Engineer: The target is Gemella small ribosomal subunit protein bS6: MRKYEVMFAVQPRIDEEAKKAVVDRFVNILSEGAEAVEVKDLGKKRLAYEIEDFSDAYYYVVELTSATDASTKEFDRLAKISDDIIRHMVVRLEK

The starting binder is an antibody Fv: VH: QVQLQQSGPRLVRPSQTLSLTCAISGDSISNTDAFWSWIRQSPSRGLEWLGRTFLHKGWKDDYAVSVKSRITVNPDTSRNQFTLQLNSVTPEDTALYYCARNIDDFFIESEVFAYWGQGTLVTVSS VL: QSALTQPASVSGSPGQSITISCTGTSSDDVEMDAVSWYQQHPDKAPKVLLYEVSKRASGVSSRFSGSKSGNTASLTISGLQAEDQADYHCSSLDDKHYVVFGGGTKLTVL

Predicted structure:
């Protein structure tokens, strides 16, 4: 089994209901075929660079365990084209 | 290990274009977590950030106000490198030029340069 | 005129502690929570020591520490050693999130 840490940032000009929908959508993508899915809401943080005219974002960390990289690959693909995910990173944790 | 290797001419005449290249090894220029910057250093002005390019749903640029009308930073994905072009140079552009890349930390709230090229001293003189 | 002000030089003897200050000249224009510190030896590129005021970069000795009070960030070097003789630069972000550097401080180890 492989442990992953997935980090992503949601654009800040989003109401709470829409934000919840985006986060739920991407967490569901990660959860496909995964175990021990934990979501941490890190709140609003300033960006190091202005991205798409945003200077801050809502940060999330998802930890999960999976036999494969299938859900993290799909997350990566969809996050790259999302209008709402402005940053993301997938890290495979060793041991 | 990320390494940045600079190249380009060391002497440029006034009114011409200064052009430098930064070749990347140990990372990809298309790394969406990376910001590729140019910084210069002179005795009179110290360290001066000039600008950056980065890939975020397309290539983006940010340039310092002081040089914005004259600067271009271009990625070259086929050669895994990026360039600085500074137009209409004057002797005040004489400086030691560095390329740099940000630190590997997703949650950082500031721009931090962990990887630097070796530096290129460019003299602007007739 | 830099948005970040550093003393031009500081000195200390081996084993002592020294502090280098970095002050925002217009507190509304510079983000002091984003201050980073770089060490630069002659003929070398800068090397990051600290970022976000007090976080040490990988491999940096615990002799280097950072703090902030109001509009002033400080780099403290404890147990001063001969190899600490170098230039030290602070940096942060302006109100457009562009990088600004202080003027630099030359540290002489006596």
């Amino acid at each position: 089994m492989r442990k992953y840490e997935v980090m992503f940032a949601v654009q800040p000009r989003i109401d709470e209901e829409a934000k919840k929908a985006v986060v739920d959508r991407f967490v569901n993508i990660l959860s496909e075929g995964a175990e021990a899915v934990e979501v941490k809401d890190l709140g609003k943080k300033r960006l190091a660079y202005e991205i798409e005219d945003f200077s801050d974002a809502y940060y999330y960390v998802v930890e999960l365990t999976s036999a494969t990289d299938a859900s993290t690959k799909e997350f990566d693909r969809l996050a790259k084209i999302s209008d709402d995910i402005i940053r993301h990173m997938v890290v495979r944790l060793e041991k | 290990q990320v390494q940045l290797q600079q190249s380009g001419p060391r002497l440029v005449r006034p009114s011409q274009t200064l052009s430098l290249t930064c070749a990347i090894s140990g990372d990809s220029i298309s790394n969406t977590d990376a910001f590729w910057s140019w910084i210069r250093q002179s005795p009179s002005r110290g360290l001066e950030w000039l600008g950056r390019t980065f890939l975020h749903k397309g290539w983006k640029d940010d340039y310092a106000v002081s040089v914005k009308s004259r600067i271009t930073v271009n990625p070259d994905t086929s050669r895994n490198q990026f360039t600085l072009q500074l137009n209409s140079v004057t002797p005040e552009d004489t400086a030691l030029y560095y390329c740099a890349r940000n630190i590997d930390d997703f949650f950082i709230e500031s721009e931090v340069f962990a990887y630097w090229g070796q530096g290129t001293l460019v003299t602007v003189s007739s | 005129q830099s948005a970040l002000t550093q003393p031009a030089s500081v000195s200390g003897s081996p084993g002592q502690s020294i502090t280098i200050s970095c002050t925002g000249t217009s507190s509304d224009d510079v983000e002091m929570d984003a201050v980073s510190w770089y060490q630069q030896h002659p003929d070398k590129a800068p090397k990051v020591l600290l970022y976000e005021v007090s976080k040490r970069a990988s491999g940096v000795s615990s002799r280097f520490s950072g703090s902030k009070s109001g509009n002033t960030a400080s780099l403290t070097i404890s147990g001063l050693q001969a190899e600490d003789q170098a230039d030290y630069h602070c940096s942060s972000l302006d109100d457009k999130h562009y990088v600004v550097f202080g003027g630099g401080t030359k540290l002489t180890v006596l």

Where do they meet?

Analyst: On strands carrying target Met7, Leu42, Arg46, Tyr59, Val61 and Ile86 to Met89, and on loops, chiefly Leu47 to Glu52. Binder residues are marked HC or LC, for heavy or light chain, and numbered sequentially along each; unmarked residues are the target's. All structures and outcomes here are computed, not measured.

Engineer: LC Glu31, in CDR-L1, rests against Arg46. Which binds more tightly, LC Glu31Tyr or the start?

Analyst: The variant, by prediction, so it becomes the template, the best design so far and the base for further mutations. Tyrosine keeps that contact, perhaps covering arginine better. Hydrogen bonds also appear from HC Asn102 to Tyr49 and HC Glu109 to the Arg46 backbone.

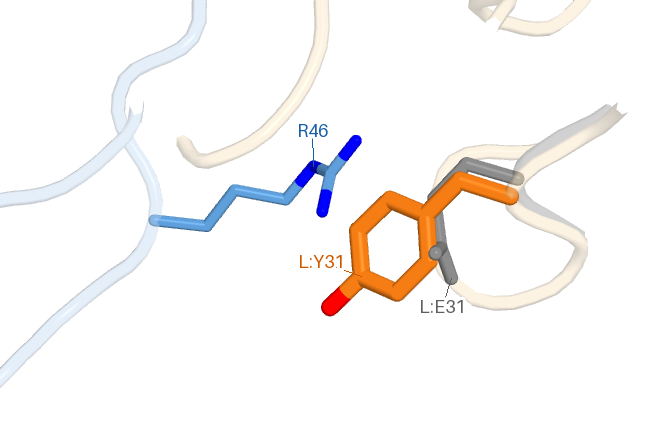
LC Glu31Tyr beside Arg46, with the old side chain gray, the new orange and the target blue. Only one of the repeated predictions is pictured each time, with dashes for its possible hydrogen bonds; only those that persist from model to model count as bonds in the text.

Engineer: In CDR-H3, HC Phe107 contacts Met7, Leu42, Lys45, Tyr59 and Val61, while HC Ser110 grazes Ala48. Does HC Phe107Met + HC Ser110Trp make the binder stickier?

Analyst: No, it is predicted to be far less sticky. No reliable pose emerges, so neither mutation can be singled out.

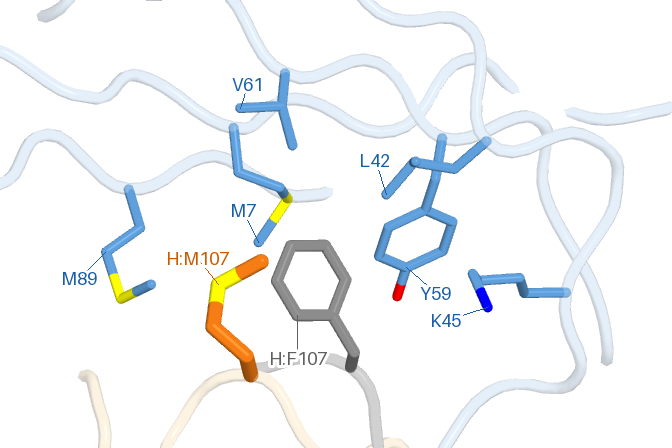
HC Phe107Met with Met7, Leu42, Tyr59 and Val61.

Engineer: On that same patch, is HC Phe107Trp tolerated without loss of affinity?

Analyst: No, predicted affinity falls sharply. The binder's placement is uncertain, but tryptophan may be too bulky here.

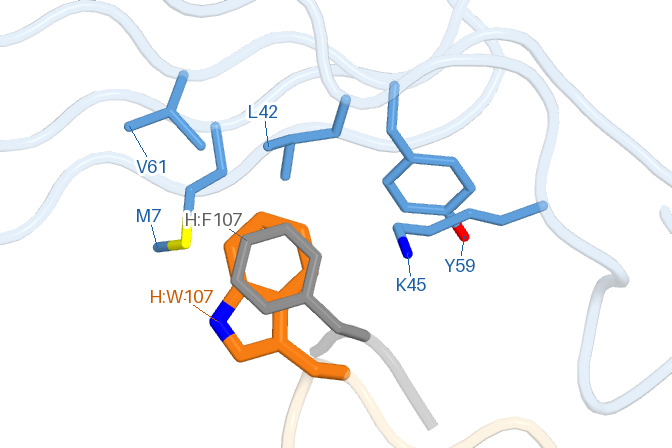
HC Phe107Trp with Met7, Leu42, Tyr59 and Val61.

Engineer: HC His56, in CDR-H2, touches Ile51, Glu52 and Ile86, hydrogen bonding to Glu52 and the Ile86 backbone. Which binds more tightly, HC His56Asp or the template?

Analyst: The template is expected to. The variant has no dependable structure, though aspartate would plausibly repel Glu52.

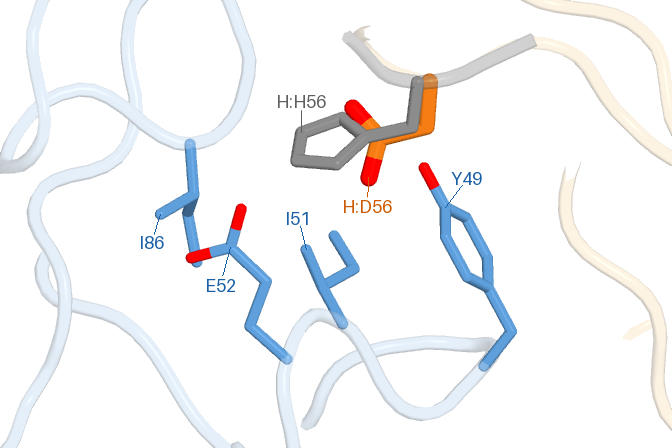
HC His56Asp with Ile51, Glu52 and Ile86.

Engineer: LC Tyr31 leans on Arg46, which LC Asp94 in CDR-L3 only brushes. Is LC Tyr31Leu + LC Asp94Tyr stickier?

Analyst: No, far less sticky, as modelled. Without a trustworthy pose, contacts cannot explain why.

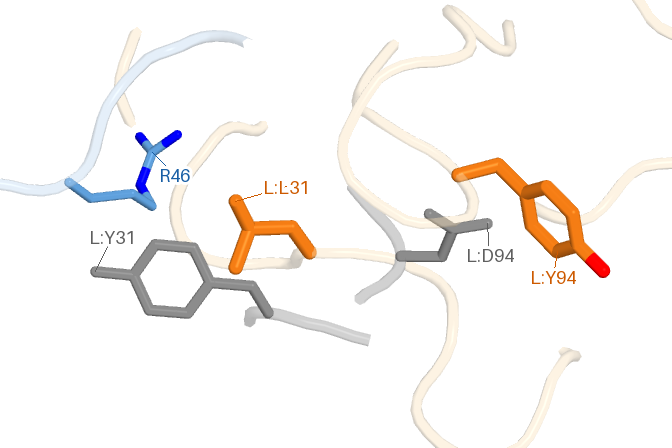
LC Tyr31Leu + LC Asp94Tyr around Arg46.

Engineer: HC Ile108, in CDR-H3, skims Arg46 and Ala48. Is HC Ile108Ala tolerated?

Analyst: Yes, computed affinity even improves, and the mutation joins the template. Alanine skims the same residues. HC Phe54 replaces HC Arg52 against Tyr49, while HC His56 loses its Glu52 packing and Ile86 backbone bond. Trimming a little-used side chain may let the loops settle differently.

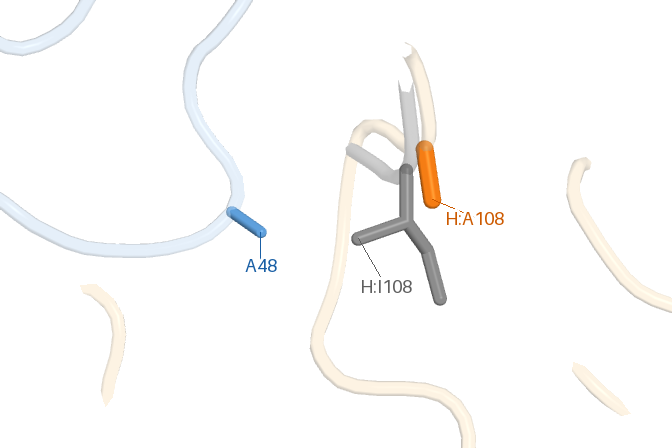
HC Ile108Ala beside Ala48.

Engineer: HC Asp33, in CDR-H1, forms a salt bridge with Arg87 and touches Met89. Which holds more tightly, HC Asp33Asn or the template?

Analyst: The variant is predicted to, and it carries forward. Asparagine hydrogen bonds to the His88 backbone, and HC His56 regains its Ile86 bond. An amide both donates and accepts hydrogen bonds, which may suit this strand better than a charge.

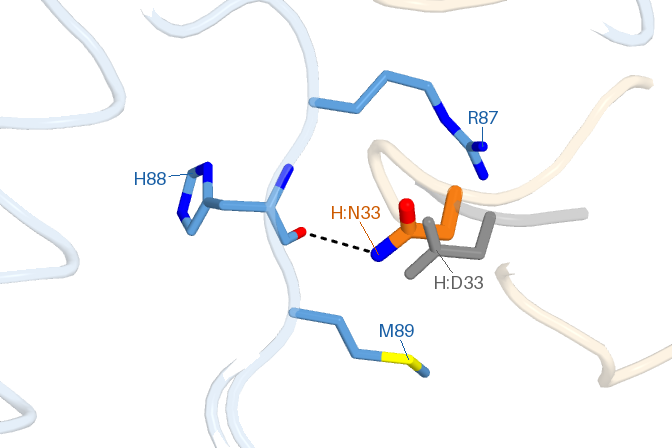
HC Asp33Asn with Arg87, His88 and Met89.

Engineer: HC Asn33 now bonds to the His88 backbone. Does HC Asn33Tyr make the binder stickier?

Analyst: No, much less sticky in the prediction. Tyrosine lies against Arg87 and Met89 without that bond, suggesting that bulk cannot replace a compact polar contact.

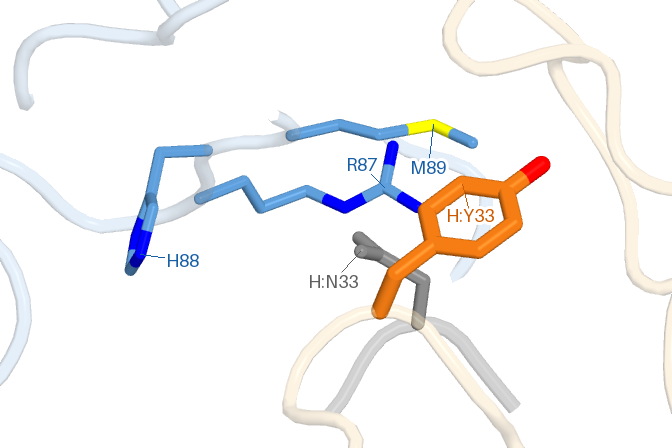
HC Asn33Tyr with Arg87, His88 and Met89.

Engineer: HC Lys60, in CDR-H2, has no consistent target contact, and LC Leu93, in CDR-L3, touches Ala48. Is HC Lys60Arg + LC Leu93Gln tolerated?

Analyst: Yes, predicted affinity even rises, so both enter the template. The arginine finds no consistent partner either, while glutamine hydrogen bonds to Arg46 and the Ala48 backbone. Those bonds could help, but this trial doesn't separate the mutations.

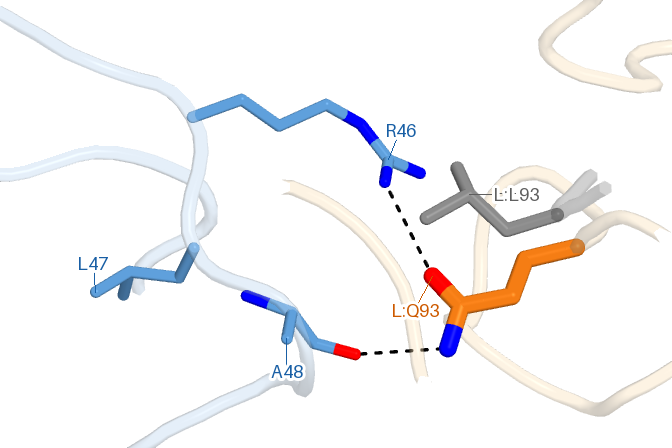
LC Leu93Gln with Arg46, Leu47 and Ala48.

Engineer: HC Phe106 contacts Met7, Tyr59 and Arg87 to Met89, its backbone bonding to Arg87. Beside it, HC Phe107 covers its hydrophobic patch. Which binds more tightly, HC Phe106Leu + HC Phe107Tyr or the template?

Analyst: The template, by a wide computed margin. Leucine keeps the backbone bond but packs only against Met7 and Met89; tyrosine keeps the patch except Lys45. Contacts also shift elsewhere. Reduced packing, a hydroxyl in greasy surroundings, or both may be responsible.

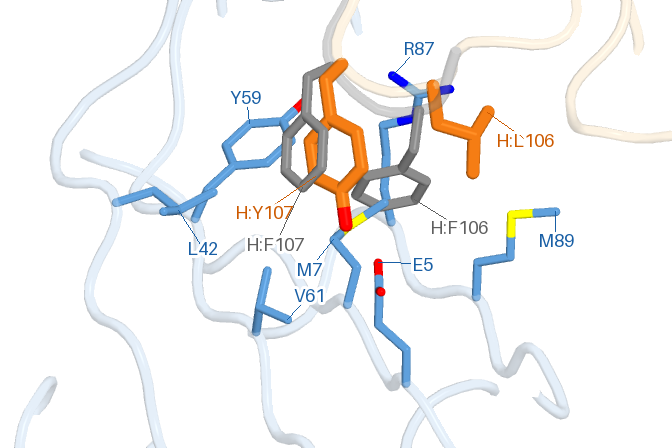
HC Phe106Leu + HC Phe107Tyr with Met7, Leu42, Tyr59, Val61, Arg87 and Met89.

Engineer: LC Tyr31 still rests on Arg46. Does LC Tyr31Leu alone make the binder stickier?

Analyst: No, it is modelled as about equally sticky, so tyrosine stays. Leucine hardly reaches Arg46, which also loses its LC Gln93 bond and LC His97 packing. The ring thus seems dispensable. That points to LC Asp94Tyr in the earlier pair, though the template has since changed.

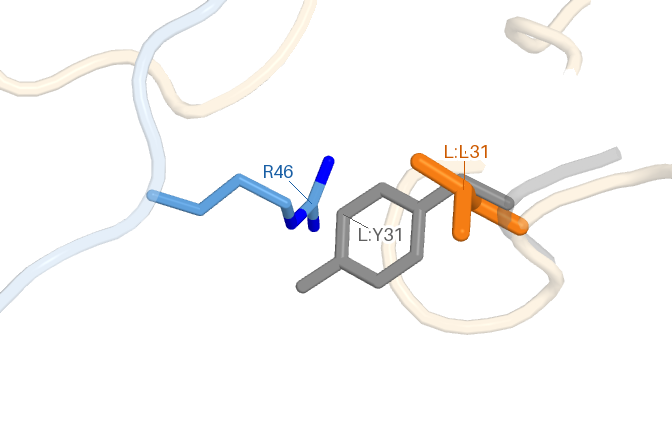
LC Tyr31Leu beside Arg46.

Engineer: LC His97, in CDR-L3, touches Arg46, Ala48, Tyr49, Glu50 and Ser55 and bonds to the Leu47 backbone. Is LC His97Gln tolerated without loss of affinity?

Analyst: No, predicted affinity drops. Glutamine retains only Ala48 and Tyr49, and HC Glu109 and LC Gln93 lose hydrogen bonds to Arg46. The rigid ring probably fits this loop better than a flexible amide.

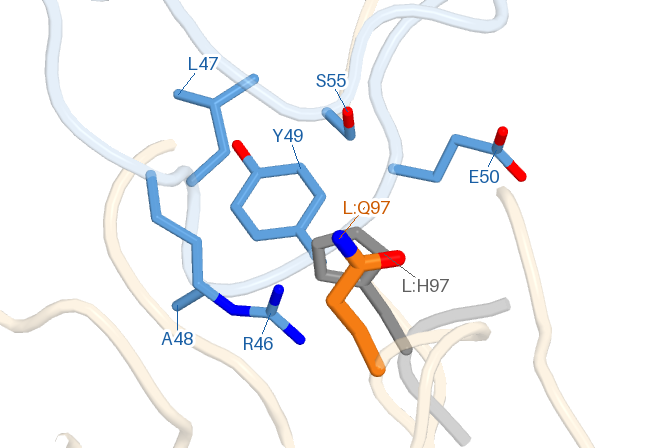
LC His97Gln with Arg46 to Glu50 and Ser55.

Engineer: HC Phe35, in CDR-H1, sits against Tyr49. Which binds more tightly, HC Phe35Tyr or the template?

Analyst: Neither; the predictions look equivalent, and the template stands. Tyrosine keeps the contact, its hydroxyl apparently adding nothing.

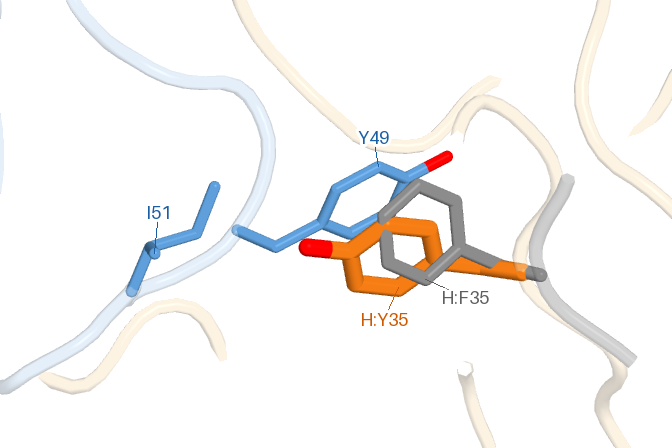
HC Phe35Tyr with Tyr49 and Ile51.

Engineer: HC Asn33 bonds to the His88 backbone and touches Met89, and HC Phe107 occupies its usual patch. Is HC Asn33Asp + HC Phe107Met stickier?

Analyst: No, it is expected to be less sticky. Aspartate trades the backbone bond for the Arg87 salt bridge, and methionine misses Lys45 and Val61. Arg46 gains hydrogen bonds, while HC His56 loses its bond to Glu52. Aspartate already ranks below asparagine, so methionine's share is unclear.

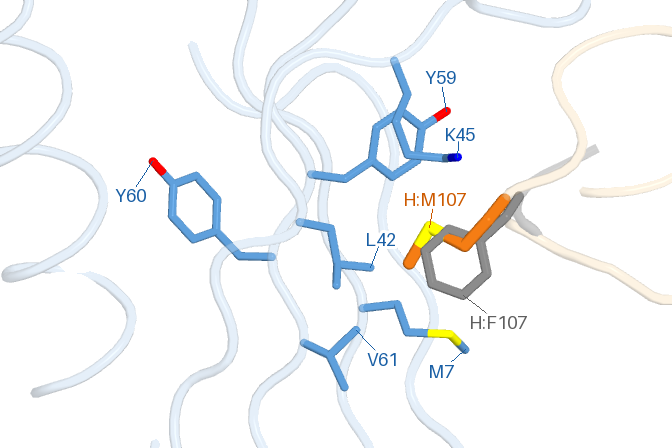
HC Phe107Met with Met7, Leu42, Lys45, Tyr59 and Val61.

Engineer: Back at HC Phe35, against Tyr49, is HC Phe35Val tolerated?

Analyst: Yes, computed affinity even improves, and valine is kept. It still touches Tyr49, so contacts don't explain the gain; perhaps it crowds that residue less than either aromatic ring.

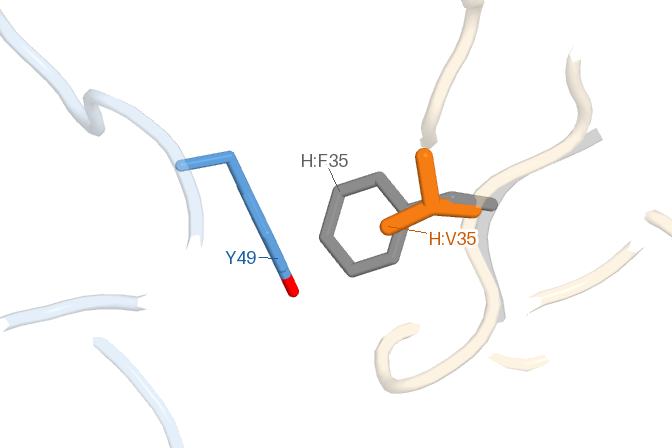
HC Phe35Val beside Tyr49.

Engineer: Which design ranks highest overall?

Analyst: The one carrying HC Asp33Asn + HC Phe35Val + HC Lys60Arg + HC Ile108Ala + LC Glu31Tyr + LC Leu93Gln. Its predicted binding is far better than the start's, with a confidently modelled interface.

Its sequence is: VH: QVQLQQSGPRLVRPSQTLSLTCAISGDSISNTNAVWSWIRQSPSRGLEWLGRTFLHKGWRDDYAVSVKSRITVNPDTSRNQFTLQLNSVTPEDTALYYCARNIDDFFAESEVFAYWGQGTLVTVSS VL: QSALTQPASVSGSPGQSITISCTGTSSDDVYMDAVSWYQQHPDKAPKVLLYEVSKRASGVSSRFSGSKSGNTASLTISGLQAEDQADYHCSSQDDKHYVVFGGGTKLTVL

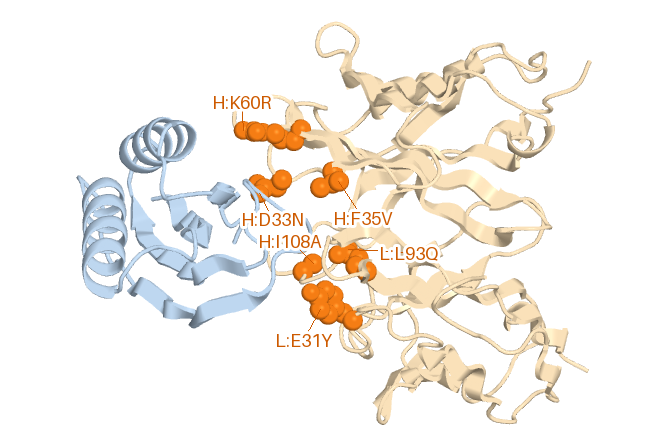
The final complex, with the target pale blue, the binder pale orange and side chains differing from the start as orange spheres.

Engineer: What does this target want from a binder?

Analyst: On the strands, the predictions favor aromatic packing by HC Phe106 and HC Phe107 around Met7 and Tyr59, with a small amide, HC Asn33, bonding to Arg87 and the His88 backbone. Along the loop, they favor HC His56 and LC His97, which combine packing with hydrogen bonds, and compact, hydrophobic HC Val35 against Tyr49. LC Gln93 bonds to the Ala48 backbone, though its benefit is inseparable from HC Arg60. Beside Arg46, LC position 31 prefers tyrosine to glutamate, with leucine comparable to tyrosine. Salt bridges from HC Lys57 to Glu52 and LC Asp33 to Arg46 appear in the model but are untested.

The predictions argue against tryptophan at HC 107, tyrosine at HC 33, aspartate at HC 33 or HC 56, and glutamine at LC 97. Paired mutations also cast doubt on leucine at HC 106, methionine or tyrosine at HC 107, and large aromatics at HC 110 or LC 94.